Q: What is the target, and where does the binder sit?

A: The target is a DUF5615 domain-containing protein from Methanomicrobia, possibly one domain of it. The site includes its C-terminal strand and nearby helices and loops.

Q: The target sequence is: MRIVIDENVSYGVVERLRMKGHDVIPISELPARGISDEDVYALTVREQAVLVTRDYHFTNPIRFPAEKTAGIIYIRHGNLKSEEEIMLMENFLHEYDPEVFLGKLVTLYRDSVKIR

The starting minibinder, 93 residues long, is: NPNKYSIVPADDDSDPLNRIMRLMAKVYKTLKKIKDNQKNGKKVSSSDYKKYMKYLKKLIKAIAKALKNGELDGVEIMEVLDMLKTVIKLYLQ

Backbone model:
Amino acid sequence: MRIVIDENVSYGVVERLRMKGHDVIPISELPARGISDEDVYALTVREQAVLVTRDYHFTNPIRFPAEKTAGIIYIRHGNLKSEEEIMLMENFLHEYDPEVFLGKLVTLYRDSVKIR
Amino acid sequence: NPNKYSIVPADDDSDPLNRIMRLMAKVYKTLKKIKDNQKNGKKVSSSDYKKYMKYLKKLIKAIAKALKNGELDGVEIMEVLDMLKTVIKLYLQ
């Protein structure tokens, strides 16, 4: 699965998802700096990827329609440790086939998942 | 419980945030039609203005109800405010 990882997500998520065989595109490894939310979204759409982010602005369906992507995964956690973030992402991708969240907004809470 | 989840269909109005998001999209769409017509020197029809006002009234009512009933948490309120900011930016163009 192709996955764009926003700068605000732990790099350990990038490493773990690559180990699982995903095609991971971390924003932090791109040559440009000062990449806007619009640029991140445009890349996600161009690559037909899943976006993983901790930035709640990507929940705005007017600016960032999830239906043009393979899905938007918003990690909603205030004080999540890196190890907890990694486990949350691995567990979600293990439990849910891509078809369930294709083109949808996923909000990952500590104890629950919402798919819109 | 890490296995607890819900799936909210796009047309499910029983979820307060989903109803607000859907109404917000309708307000934006109707306002954008009005703004595009004004920018292009076209007439803004009474029908288009009435649709915009109808959805705006429904949106305000849905937000007020959700806030009164404590149905939005702090993060969800920020999400609603970000969507409102998007609509307001369009209005001010």

How are its mutants judged?

A: All structures and all effects on binding are computed, not measured. Each mutant is made from the best design so far, the baseline, and compared with it.

Q: What does S6V+I7R+L17W do to the binder?

A: It is predicted to weaken binding greatly. In the baseline, binder Ser6 forms a backbone hydrogen bond with target Val113, while Ile7 and Leu17 rest against target Ile115 and Arg116. The mutant cannot be placed reliably, so its contacts are unknown and no single substitution can be blamed.

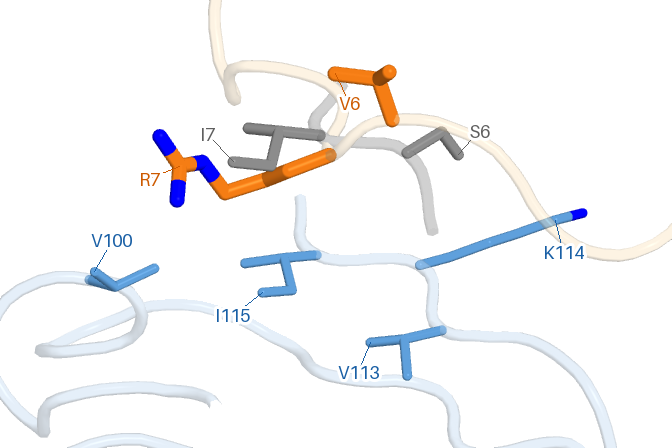
I7R and S6V with target Val100, Val113, Lys114 and Ile115, showing old side chains in gray, new ones in orange and target residues in blue. The close-ups each come from a single predicted structure, whose polar contacts are dashed; some don't hold up in repeat predictions, and the text doesn't count them.

Q: What about K4V+Y28N+D82N?

A: Predicted affinity is far lower, with no trustworthy binding position. Originally, binder Lys4 bonds to target Val113 through the backbone, Tyr28 lies against target Ile62, and Asp82 engages target Asn60 and Arg63. Losing the ring or the negative charge could matter, but the effects are not separated.

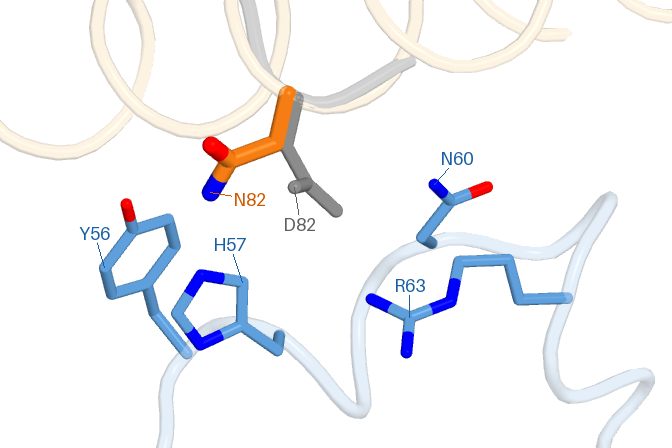
D82N, overlaid on the earlier pose, with target Tyr56, His57, Asn60 and Arg63.

Q: And K4L by itself?

A: Predicted binding is about the same, so the baseline stays. Leucine in this binder loop only grazes target Asp111 and Ser112, and the backbone bond to Val113 no longer appears, suggesting that it is dispensable.

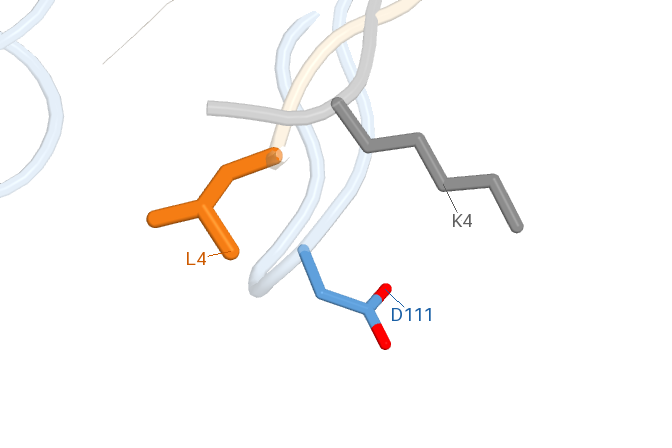
K4L beside target Asp111.

Q: How does N18M+M21Q+D82E fare?

A: It brings a large predicted loss. In binder helix 1, Met18 makes fuller contact with target Arg116, and Gln21 trades methionine's contact with target Pro61 for a hydrogen bond to Arg116. Binder Glu82 keeps target Asn60 and Arg63 and adds His57. Arg116 also switches its salt bridge from binder Asp15 to Glu79. The new contacts may not repay the lost nonpolar packing, though the cause is not isolated.

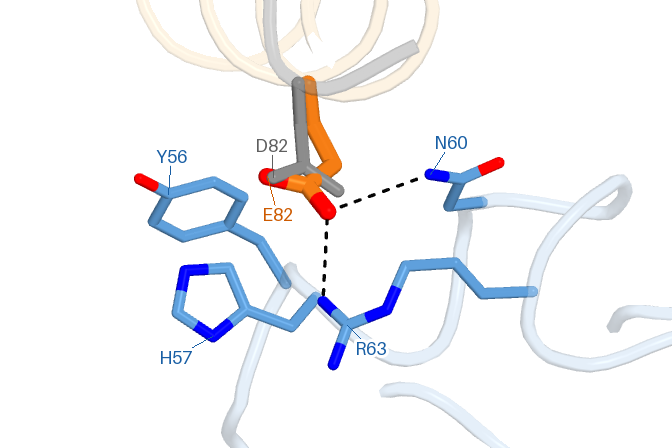
D82E among target Tyr56, His57, Asn60 and Arg63.

Q: What happens with Y28L?

A: This is expected to hurt badly, and no dependable complex emerges. Tyr28, in binder helix 1, covers target Ile62. Leucine is also hydrophobic, so the ring's size or shape probably matters.

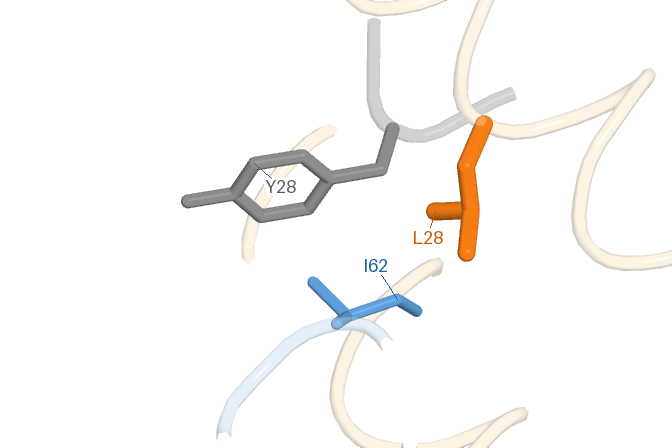
Y28L next to target Ile62.

Q: And Y5I+L17Y+E79L?

A: Predicted affinity falls sharply. In the baseline, binder Tyr5 meets target Tyr96 and Val113, Leu17 meets target Arg116, and Glu79 meets target Thr59. The mutant's placement is too uncertain to show which change is responsible.

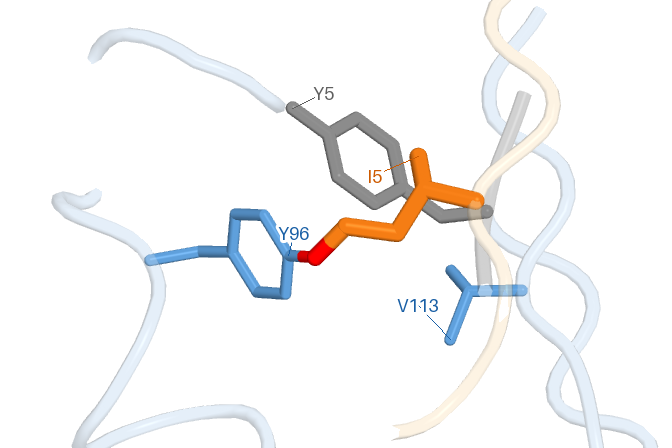
Y5I with target Tyr96 and Val113.

Q: What does M24L do?

A: It is predicted to weaken binding. Met24, in binder helix 1, brushes target Ile62, whereas leucine holds no lasting contact, perhaps because it has less reach. Elsewhere, binder Met83 picks up Ile62, and binder Asp15 shifts its salt bridge from target Arg116 to Lys114.

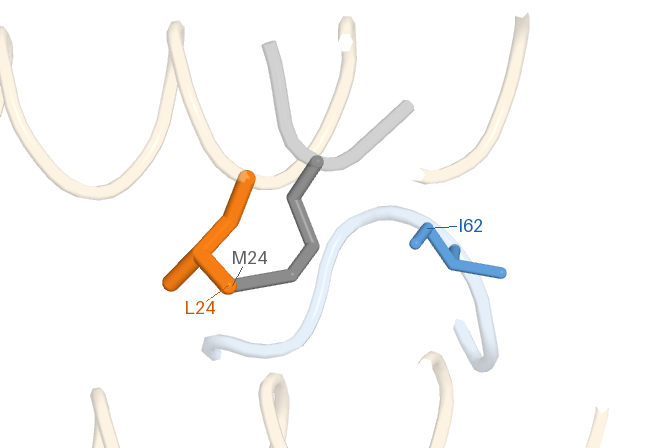
M24L near target Ile62.

Q: How about D73E?

A: That is a predicted loss. Either acid in this binder loop forms a salt bridge with target Arg76, so the contacts do not explain the difference.

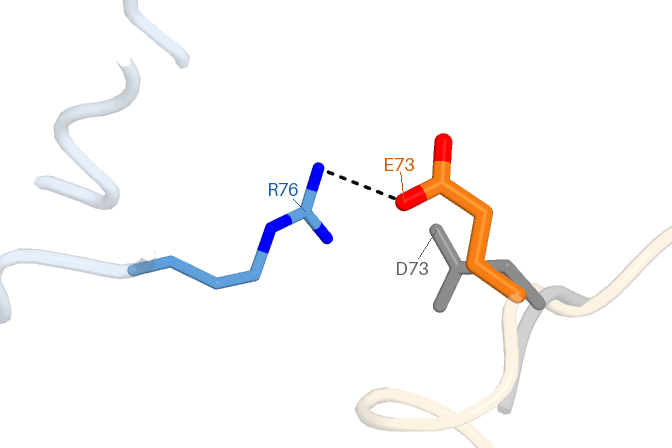
D73E with target Arg76.

Q: And K4S?

A: No real change in binding is predicted. Like leucine, serine gives up the backbone bond to target Val113 and only skims Asp111 and Ser112. The binder seems not to need lysine here.

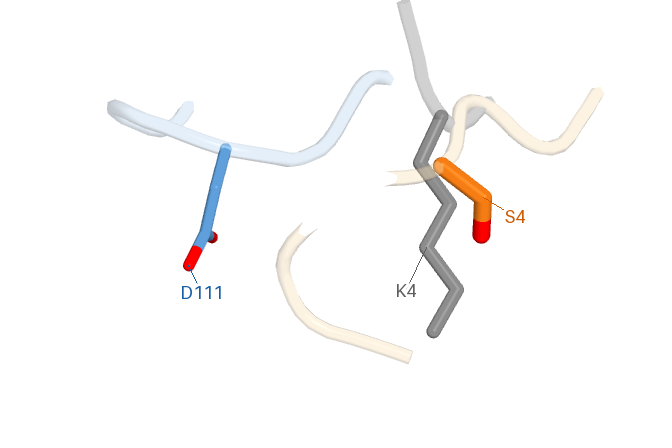
K4S beside target Asp111.

Q: What comes of N1R?

A: Predicted affinity holds level. Neither side chain at the binder's N-terminus makes a persistent contact with the target, so the added charge apparently has no partner.

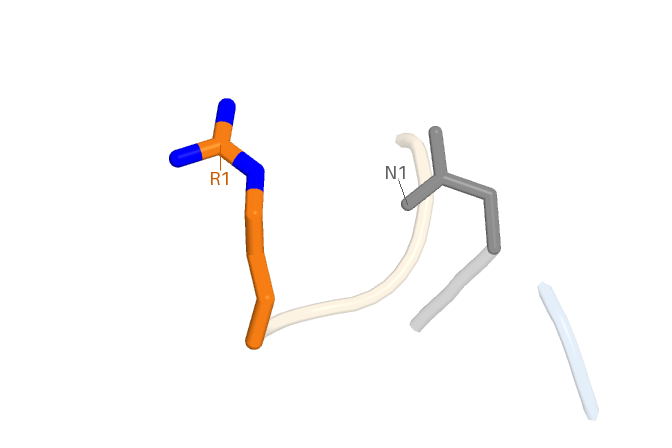
N1R, with the old binder overlaid on the new pose and no target residue close enough to draw.

Q: What about D73W?

A: It is expected to hurt. The binder loses its salt bridge to target Arg76, and tryptophan finds nothing stable in its place. Since glutamate also falls short, both the charge and the short length of aspartate may count.

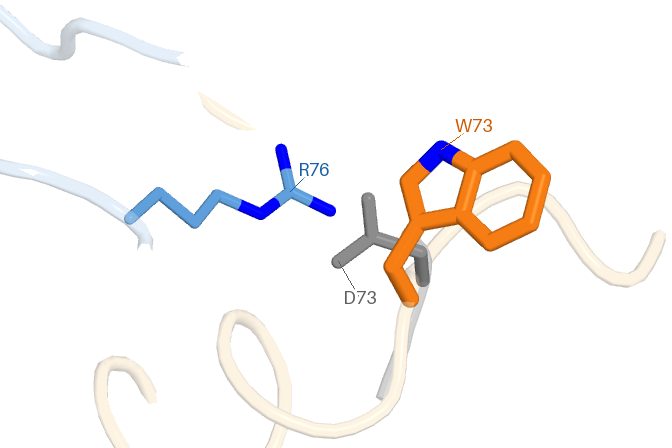
D73W with target Arg76.

Q: And S6G?

A: The prediction is neutral, and the starting design remains the baseline. Binder Gly6 keeps the hydrogen bond to target Val113, which joins backbone to backbone and needs no side chain.

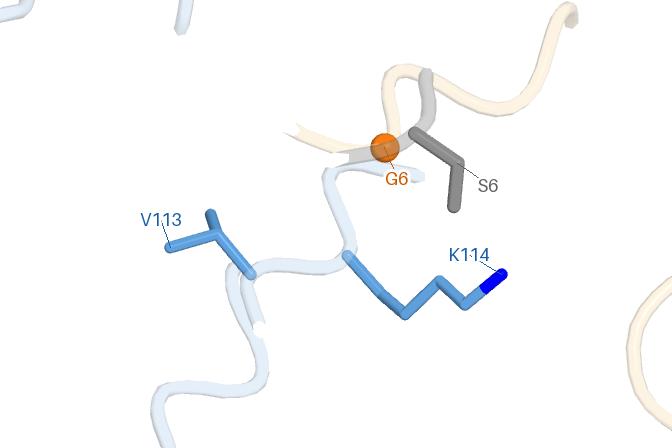
S6G alongside target Val113 and Lys114.

Q: How does Y5F+V75E+E79Q fare?

A: It is predicted to strengthen binding and becomes the baseline. In binder helix 3, Val75 merely leans on target Arg76, while Glu75 forms a salt bridge with it and a hydrogen bond to target Tyr74. Binder Phe5 still meets target Tyr96, and Gln79 still meets target Thr59. Pairing an acid with arginine is a plausible reason, but the credit belongs to the set.

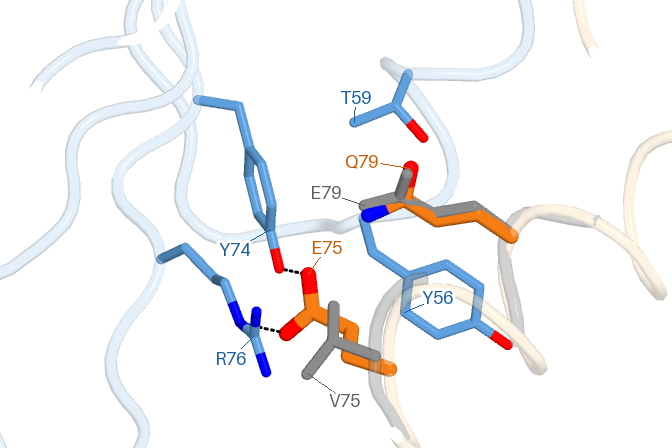
V75E and E79Q with target Tyr56, Thr59, Tyr74 and Arg76.

Q: What does D82I do on that baseline?

A: Predicted affinity is lower. Isoleucine in binder helix 3 lies against target Tyr56 and Asn60 and has a backbone hydrogen bond with Asn60, but its side chain cannot hydrogen bond as aspartate's can. Among other shifts, binder Asp73 leaves target Arg76 for Lys114, and binder Met83 loses Asn60. This polar spot seems to suit aspartate better.

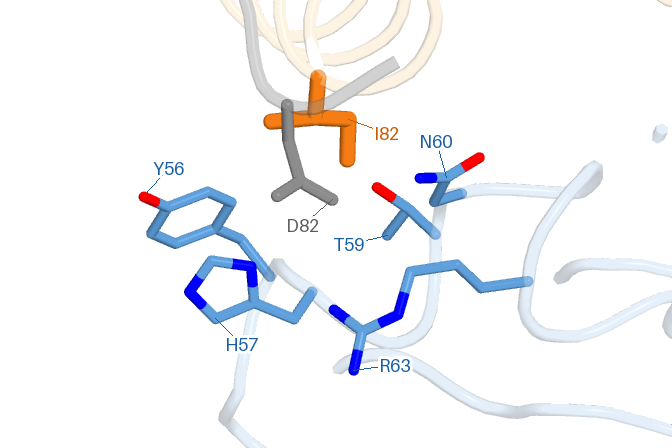
D82I among target Tyr56, His57, Thr59, Asn60 and Arg63.

Q: And A25K?

A: This is a predicted gain, and it is carried forward. Ala25, in binder helix 1, has no consistent target contact, whereas lysine reaches target Pro61. No salt bridge appears, so the benefit probably comes from its long carbon chain lying against the proline ring.

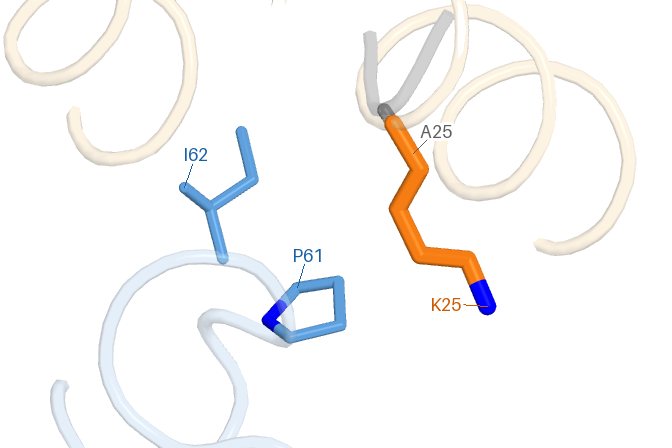
A25K with target Pro61 and Ile62.

Q: What happens with N18T?

A: It is expected to help and joins the baseline. Asn18, in binder helix 1, hardly reaches target Arg116, but threonine hydrogen bonds to it. Farther away, binder Phe5 gains target Leu88, Asn91 and Phe92 at the expense of Val113, and binder Ile7 leaves target Ile115. Both the new bond and the repacking may contribute.

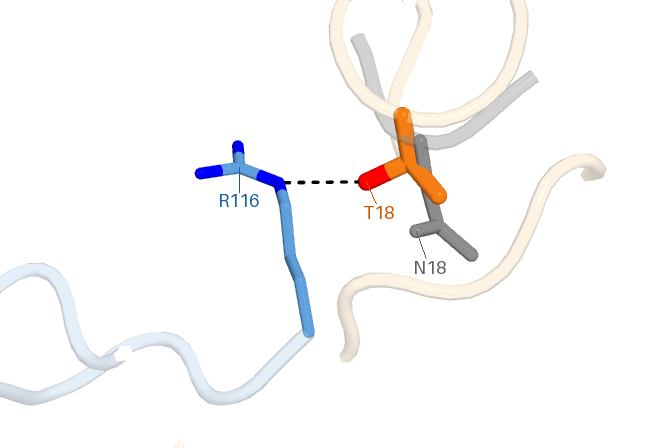
N18T beside target Arg116.

Q: How about Q79N?

A: Binding is predicted to weaken, so glutamine stays. Gln79, in binder helix 3, nestles against target Tyr56 and Thr59 and hydrogen bonds to Thr59. Asparagine keeps the bond but loses the packing, probably because it is one carbon shorter.

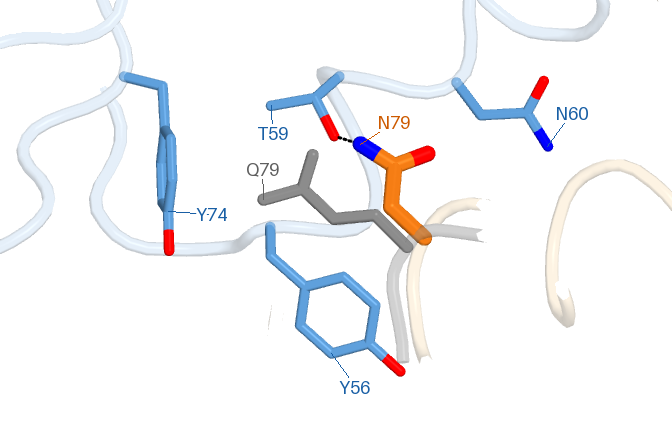
Q79N with target Tyr56, Thr59, Asn60 and Tyr74.

Q: Which design is best overall?

A: The one carrying Y5F+N18T+A25K+V75E+E79Q. Its predicted affinity is far higher than the starting design's, and its interface is modelled with confidence.

Its sequence is: NPNKFSIVPADDDSDPLTRIMRLMKKVYKTLKKIKDNQKNGKKVSSSDYKKYMKYLKKLIKAIAKALKNGELDGEEIMQVLDMLKTVIKLYLQ

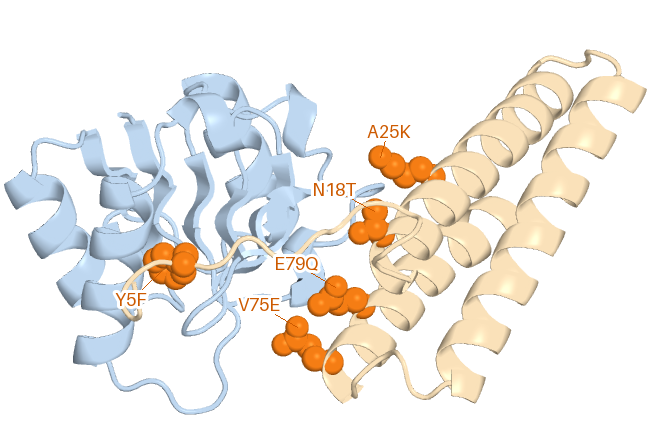
The final complex, with the target pale blue, the binder pale orange and side chains that differ from the start as orange spheres.

Q: What does this target want from a binder?

A: The predictions favor an N-terminal binder loop whose backbone, at positions 6 and 8, pairs with target Val113, with Phe5 among target Leu88, Phe92 and Tyr96. Positions 1, 4 and 6 tolerate the single substitutions tried.

In binder helix 1, they favor long or aromatic side chains over a nonpolar target loop: Met21 and Lys25 on Pro61, and Met24 and especially Tyr28 on Ile62. The small, polar binder Thr18 suits target Arg116.

Around binder helix 3, they favor polar groups of matched length: Asp73 and Glu75 at target Arg76, Gln79 at target Tyr56 and Thr59, and Asp82 at target Asn60 and Arg63. They argue against leucine at binder position 24 or 28, glutamate or tryptophan at 73, asparagine at 79 and isoleucine at 82. Even a substitution that keeps charge or hydrophobicity can lower predicted affinity.